# Editing a minibinder against a molybdopterin synthase sulfur carrier subunit

The binder covers a mixed surface of strands, loops and helical segments on the molybdopterin synthase sulfur carrier subunit from Thermocladium. Aromatic and aliphatic side chains lie here alongside polar and charged ones.

Target sequence: MRIKVWFLATLFNLAGDLWINMAVPDGATINDLLQAISNIKPAVIHAVMDGERLKRDYIITVNGRDIAFLSGSMTVLREGDEVAIFPSLILS

Starting minibinder, 87 residues: MSKREEFLEELRKTADADYKYIQKHAKDEEERNRLLNKISEAYIAVIIAFRGGITDDDPNFDEKVEEARNIIEKAMEEVIEELKKNQ

A model of the two together, with the target as the first chain:
């Protein structure tokens, strides 16, 4: 399945792309997507992750909803979902 | 394609152009990061609104699209003015 991923604010500097399409297996979670991103944009993952946990300074949304209000890293993705990764400070 | 998806596609293309403009014209890392934060605040607010609730069935859909365009245009006008001051 195809997922759109945004690298907003200063993450754009690390990613080199504002958004990309990614192919992930059907039934993939946010955790699976983050692992797929680490293979092509490791600098982004190094900046936003502390081990397997998202740093508190960053937010991940699926279709505009913060995954903290879904199932976190275990949130299941669907075809055409739009995922955004950005520093939490841009919402304040 | 729905009207909402057409607008989201427009938004993605416009955002790519705006981000690249800032990257190309900012004088240093501090200015680039500050202006990227500024334009990102506008874009994420619009993305959240249109992915989170505004649909083609909204009786005010066209008005909300125009309002979203104005938010982004104003933010980018301010960004461009700051970039010109450092030319």
């Amino acid at each position: 399945m195809r997922i759109k991923v945004w690298f907003l604010a200063t993450l754009f500097n690390l990613a080199g792309d504002l958004w990309i399409n990614m192919a992930v297996p059907d039934g993939a979670t946010i955790n699976d997507l983050l692992q797929a991103i680490s293979n092509i944009k490791p600098a982004v993952i190094h900046a936003v992750m502390d081990g397997e946990r998202l740093k508190r300074d960053y937010i991940i949304t699926v279709n505009g909803r913060d995954i903290a209000f879904l199932s976190g890293s275990m949130t299941v993705l669907r075809e055409g979902d739009e995922v955004a990764i950005f520093p939490s400070l841009i919402l304040s | 394609m729905s009207k909402r998806e057409e607008f989201l596609e427009e938004l993605r293309k416009t955002a790519d152009a705006d981000y690249k403009y800032i990257q190309k014209h900012a004088k240093d890392e501090e200015e680039r990061n500050r202006l990227l934060n500024k334009i990102s605040e506008a874009y994420i607010a619009v993305i959240i609104a249109f992915r989170g609730g505004i649909t083609d069935d909204d009786p005010n859909f066209d008005e909300k699209v125009e309002e979203a365009r104005n938010i982004i245009e104003k933010a980018m006008e301010e960004v461009i003015e700051e970039l010109k001051k450092n030319q």

Helix 1 of the binder lies across the target's strand residues K4, W6, W19 and E82 and reaches L18 and F12. Helix 2 runs past target N13, A9, F86 and I90, and the following loop meets target N63 and E82. Every structure and every effect on binding described here comes from computation rather than experiment. Each round edits the best design so far, called the parent, and is compared with it.

## Round 1: Y to K at position 19

Changing Y to K at position 19, in helix 1, is predicted to diminish binding sharply. The parent's tyrosine rests against target F12 and L18, whereas the variant cannot be placed reliably on the target. A charged, flexible lysine is probably a poor substitute for a ring on this nonpolar patch.

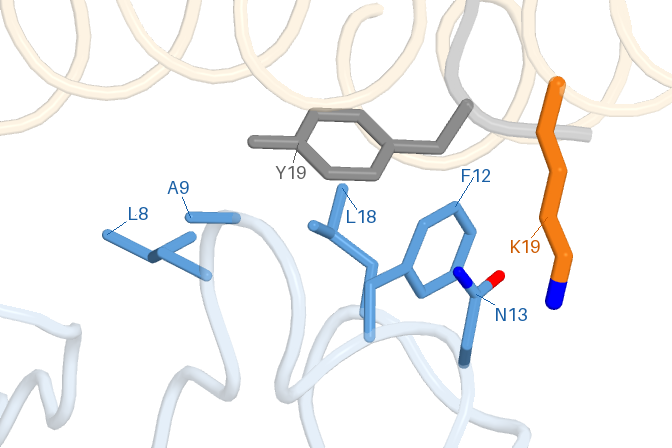
Y to K at position 19, with the old side chain in gray, the new one in orange, and target residues including F12 and L18 in blue. Each close-up shows one of several predicted models, with close polar atoms joined by dashes; a bond that most other predictions lack is treated as absent in the text.

## Round 2: L to E at position 36

An edit of L to E at position 36, in helix 2, brings a large predicted loss. Leucine covers target A9 and F12, where a carboxylate would likely be costly to bury. No dependable bound arrangement emerges, and the starting design remains the parent.

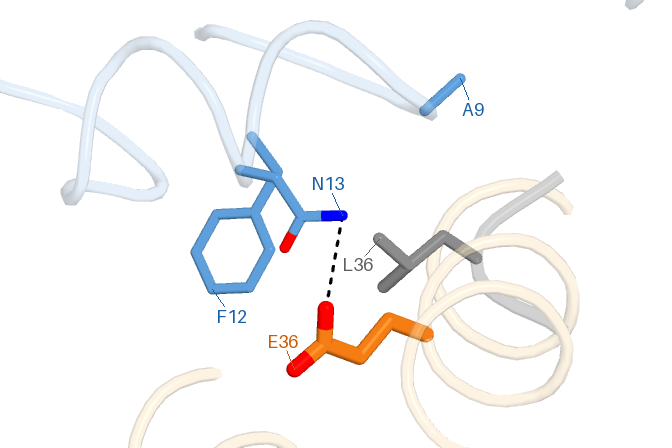
L to E at position 36, beside target A9, F12 and N13.

## Round 3: R to L at position 51

In the loop after helix 2, R to L at position 51 is predicted to boost binding. Leucine gives up arginine's hydrogen bond to target N63 and salt bridge with target E82 but still lies against both, and binder E41 gains contact with target I90. Exposed polar pairs compete with water, so compact packing may be worth more here. The edit is carried forward.

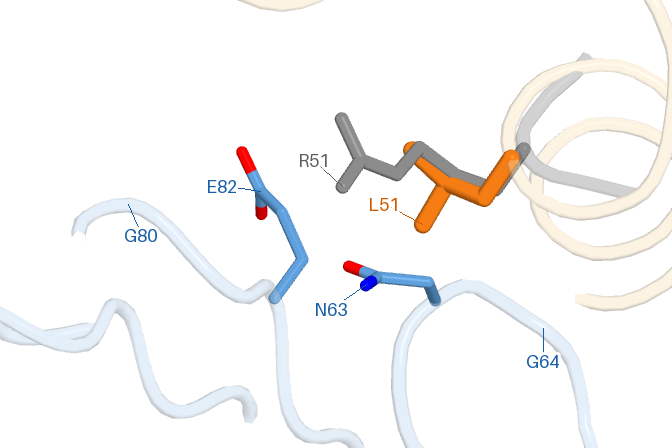
R to L at position 51, near target N63, G64 and E82.

## Round 4: R to Y at position 12 and D to E at position 16

Together, R to Y at position 12 and D to E at position 16, both in helix 1, are predicted to destabilize the complex. Tyrosine keeps contact with target K4 and W6, but loses W19 and replaces the salt bridge to E82 with a hydrogen bond. Position 16 only grazes the target in either form. The lost arginine contacts are a plausible cause, although the edits are not separated.

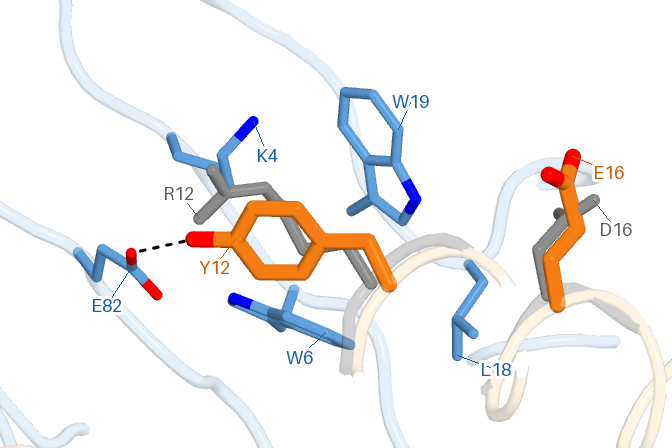
R to Y at position 12 and D to E at position 16, with target K4, W6, L18, W19 and E82.

## Round 5: N to M at position 37

On helix 2, N to M at position 37 is predicted to be damaging. Asparagine touches target I90, while methionine also reaches target T10, P87 and L89. The wider contact does not explain the loss, and the parent keeps N37.

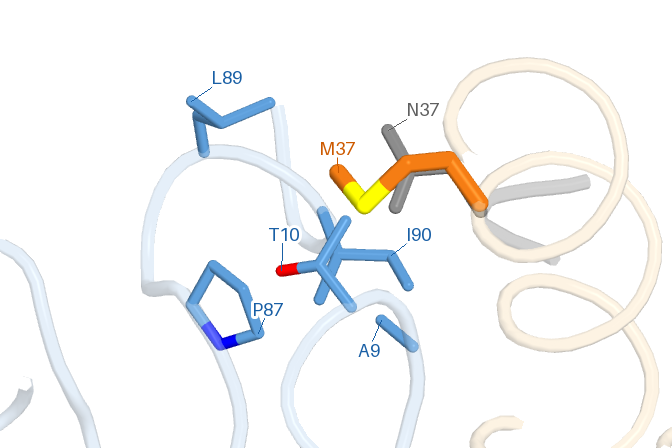
N to M at position 37, among target T10, P87, L89 and I90.

## Round 6: R to L at position 32

A predicted loss follows R to L at position 32, in helix 2. Arginine lies against target N13 and hydrogen bonds to it, but leucine scarcely reaches it. Binder N33 also loses its bond to N13 while binder Q23 gains one, apparently too little compensation.

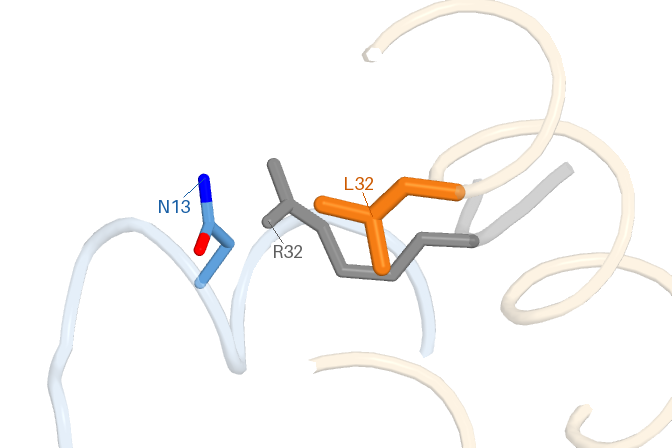
R to L at position 32, next to target N13.

## Round 7: K to A at position 20 and A to S at position 26

Combining K to A at position 20, in helix 1, with A to S at position 26, in the following loop, is predicted to stabilize the complex. The old lysine only brushes target F12, and neither new residue contacts the target consistently.

Elsewhere, binder L8 meets target E82 and binder D16 hydrogen bonds to target W19. Binder I48 moves from target G64 to L91, and binder N33 loses contact with target T10. The benefit may be indirect and cannot be assigned to either edit. Both join L51 in the new parent.

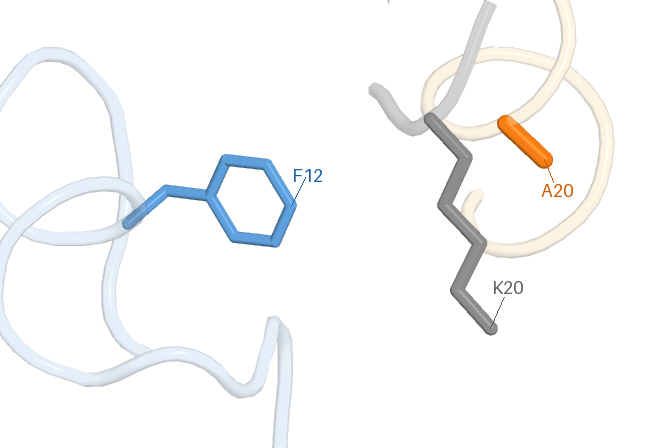
K to A at position 20, with target F12.

## Round 8: L to A at position 36 and L to M at position 51

The pairing of L to A at position 36 and L to M at position 51 is predicted to be highly damaging. Alanine drops the contact that leucine makes with target F12, while methionine keeps target N63 and E82 and adds W6. Binder I47 also gains target W6, but binder L8, A15 and D16 lose interactions along helix 1. This round alone cannot apportion the loss.

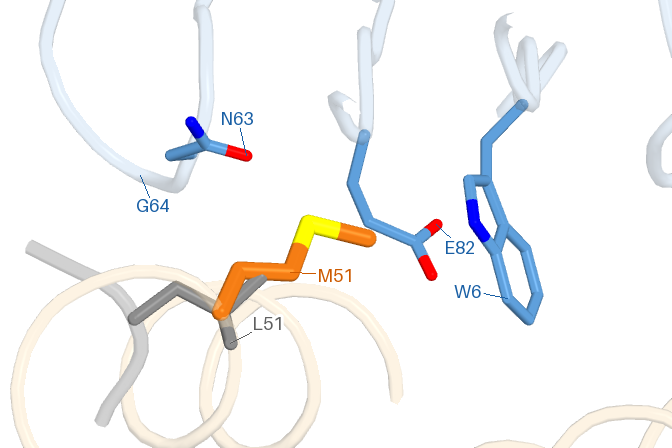
L to M at position 51, near target W6, N63 and E82.

## Round 9: R to N at position 12

Editing R to N at position 12 is predicted to destabilize the complex severely. Arginine spans target K4, W6 and W19 and pairs with E82. The variant binds in a different orientation in the model, with asparagine against target L8 and F12 and hydrogen bonded to the backbone of A9. A short, neutral side chain probably cannot hold helix 1 on the strands.

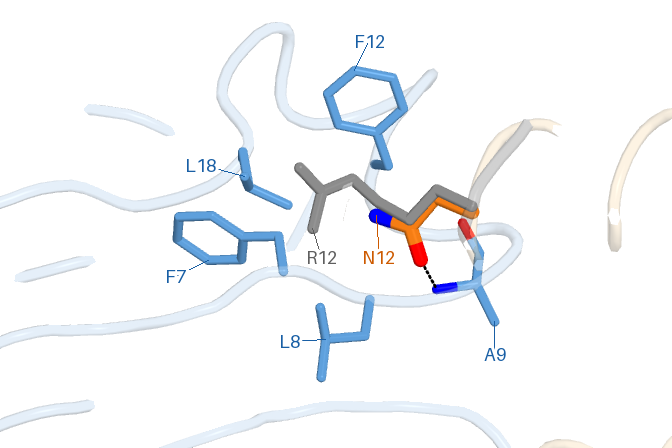
R to N at position 12, with the old binder laid onto the new pose near target L8, A9 and F12.

## Round 10: L to G at position 8

In helix 1, L to G at position 8 is predicted to diminish binding. Leucine's packing against target E82 all but disappears, although binder I47 gains contact with target W6. Both the missing side chain and glycine's low helix propensity may contribute.

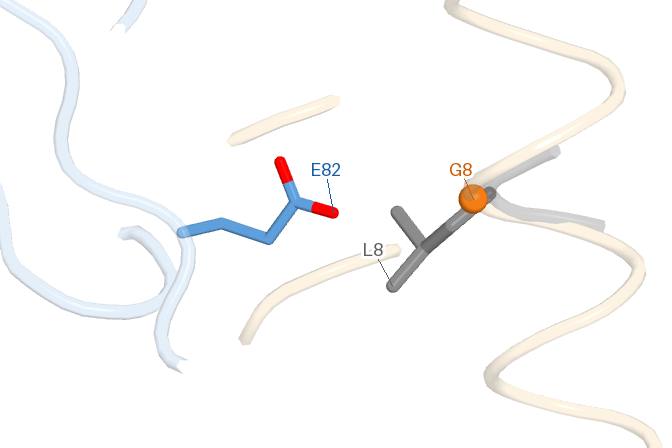
L to G at binder position 8, beside target E82.

## Round 11: Q to E at position 23 and I to T at position 48

With Q to E at position 23, in helix 1, and I to T at position 48, in helix 2, the predicted loss is large. Their respective contacts with target F12 and L91 give way to glancing ones with N13 and G64. The binder shifts: its R12 leaves target K4 and picks up L18, and its I47 and L51 meet target W6. Weaker packing on either helix could be responsible.

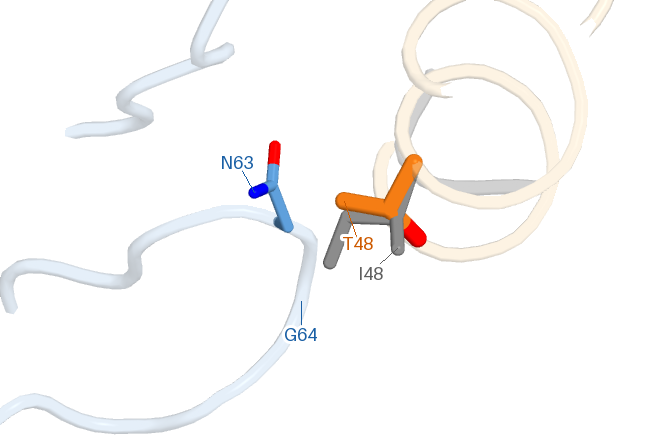
I to T at position 48, with the old binder overlaid on the new pose beside target N63 and G64.

## Round 12: A to E at position 15 and E to S at position 41

Introducing A to E at position 15, in helix 1, and E to S at position 41, in helix 2, is predicted to diminish binding greatly. The parent's alanine sits against target W6 and its glutamate against target I90. The binder docks differently, with the new residues just skimming target A9 and L89. Glutamate may not fit beside the tryptophan, though neither edit is tested alone.

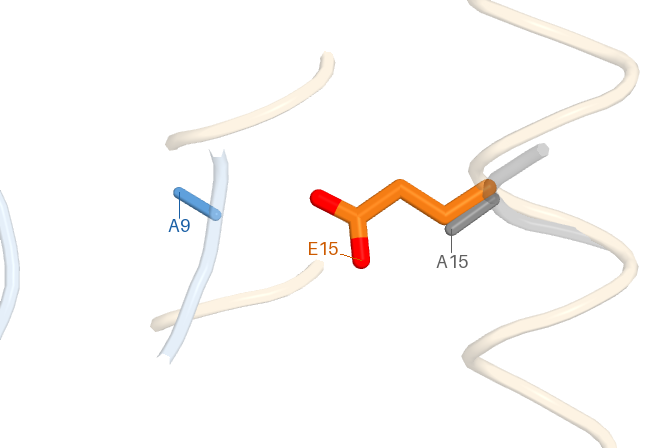
A to E at position 15, with the old binder laid onto the new pose near target A9.

## Round 13: R to S at position 32

The edit of R to S at position 32 is predicted to be very damaging. In this parent, arginine only grazes target N13, and serine makes no lasting contact. So small a change does not account for the size of the loss.

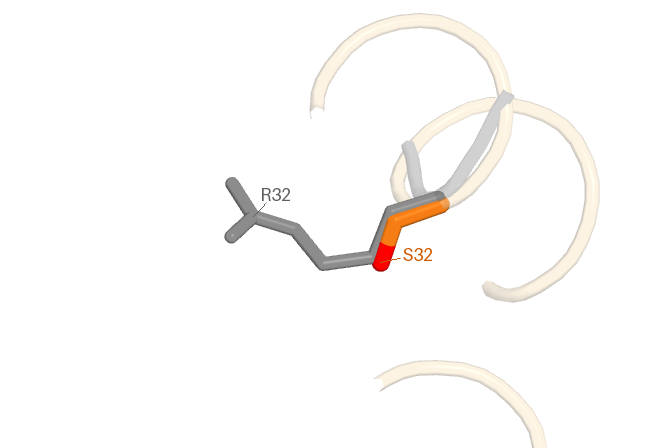
R to S at position 32, with the old binder overlaid on the new pose and no target residue close enough to draw.

## Round 14: L to M at position 51

On its own, L to M at position 51 is predicted to destabilize the complex strongly. Both side chains touch target N63 and E82, but binder L8 and I48 lose their contacts with target E82 and L91. Leucine's branched shape may seat the binder better. This edit is thus enough for a large loss, which leaves the effect of alanine at position 36 in round 8 unresolved.

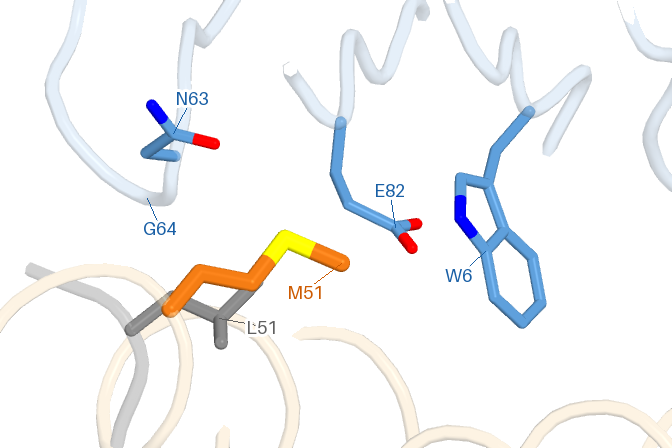
L to M at position 51, with target W6, N63, G64 and E82.

## Round 15: Q to Y at position 23

A large predicted loss accompanies Q to Y at position 23. Glutamine rests on target F12, whereas tyrosine merely brushes N13. Binder L36 also loses target F12, and binder A15 loses target W6, suggesting that the bulky ring disturbs the wider fit.

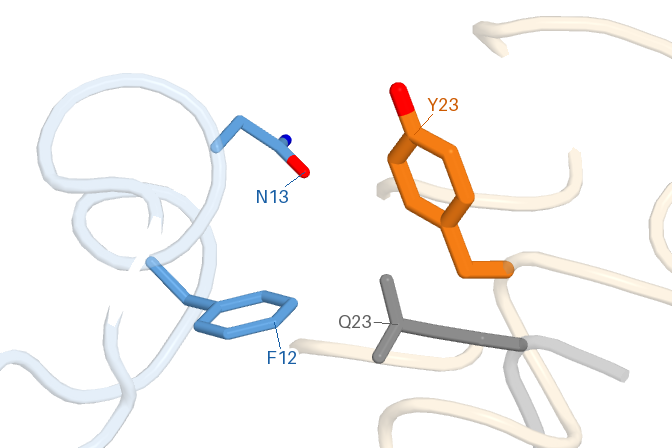
Q to Y at position 23, beside target F12 and N13.

## Round 16: A to Q at position 15 and E to M at position 41

Jointly, A to Q at position 15 and E to M at position 41 are predicted to diminish binding steeply. The original residues contact target W6 and I90, but the variant has no trustworthy placement to compare. Crowding at position 15 would fit both this result and round 12, although position 41 changes each time.

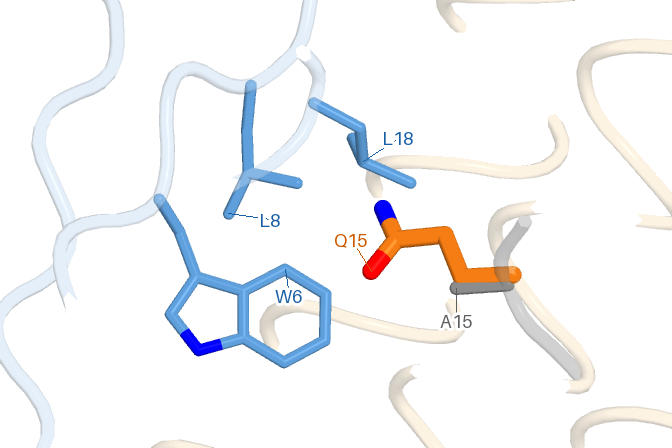
A to Q at position 15, with the variant laid onto the parent's pose near target W6, L8 and L18.

## Round 17: I to M at position 47

In helix 2, I to M at position 47 is predicted to be advantageous. Isoleucine only skirts target W6, L8, T61 and G64, while methionine settles against W6, plausibly because its longer, flexible chain reaches the ring. Binder N33, L36 and I48 regain target T10, A9 and G64, respectively, as binder E41 and I48 release target I90 and L91. This variant becomes the parent.

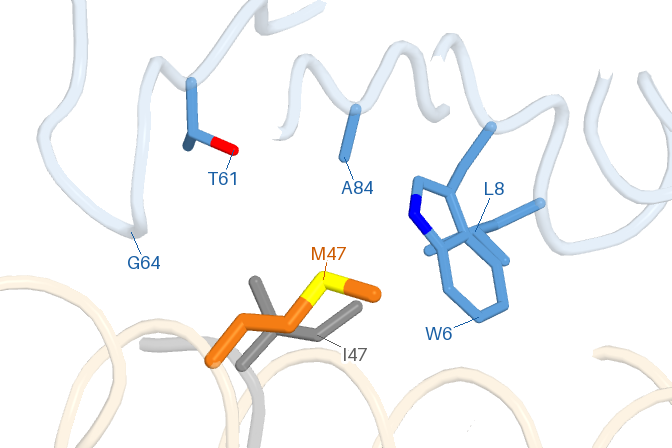
I to M at position 47, among target W6, L8, T61 and G64.

## Round 18: L to H at position 8

Changing L to H at position 8 gives a predicted loss. Histidine hardly reaches target E82, and binder L36 loses target A9, although binder M47 gains target L8. As with glycine, poorer packing or a less stable helix may be the reason, and leucine is retained.

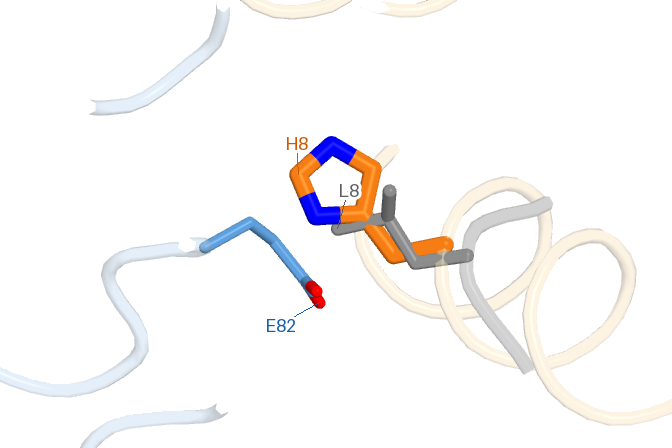
L to H at binder position 8, next to target E82.

## The final design

The best design is that of round 17, with a large predicted gain over the start and a confidently modelled interface. It carries K to A at position 20, A to S at position 26, I to M at position 47 and R to L at position 51.

Final sequence: MSKREEFLEELRKTADADYAYIQKHSKDEEERNRLLNKISEAYIAVMIAFLGGITDDDPNFDEKVEEARNIIEKAMEEVIEELKKNQ

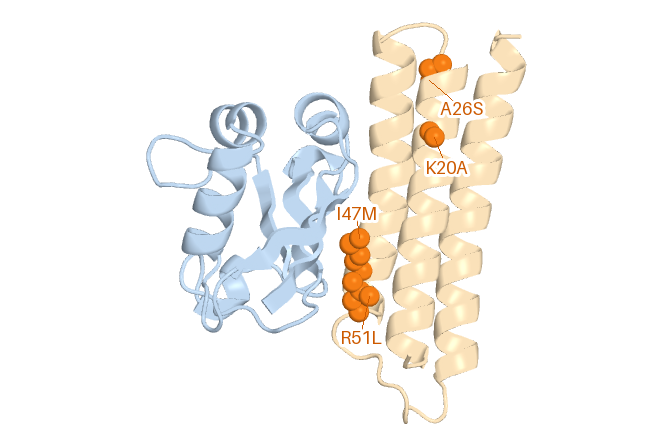
The final complex, with the target in pale blue, the binder in pale orange and the side chains that differ from the start as orange spheres.

## What the target asks of a binder

The predictions favor close packing around two aromatic residues of the target. W6 is met by the binder's flexible M47, small A15 and long R12, which also forms a salt bridge with target E82. F12 is enclosed by the binder's aromatic Y19, aliphatic L36 and neutral Q23. Near target E82, leucine is preferred at binder positions 8 and 51. Arginine at position 32 and the pair A20 and S26 are also favored, for reasons the contacts leave unclear. Binder S40 and G52 hydrogen bond to the target backbone and binder I44 covers target L8 and F86, but these positions are untested.

The same predictions argue against placing charge at positions 19 or 36, replacing R12 or Q23, or putting methionine at 37 or 51. Enlarging position 15 is also suspect, though it is only tried alongside edits at 41. On this surface, the fit of a side chain appears to matter more than how many target residues it touches.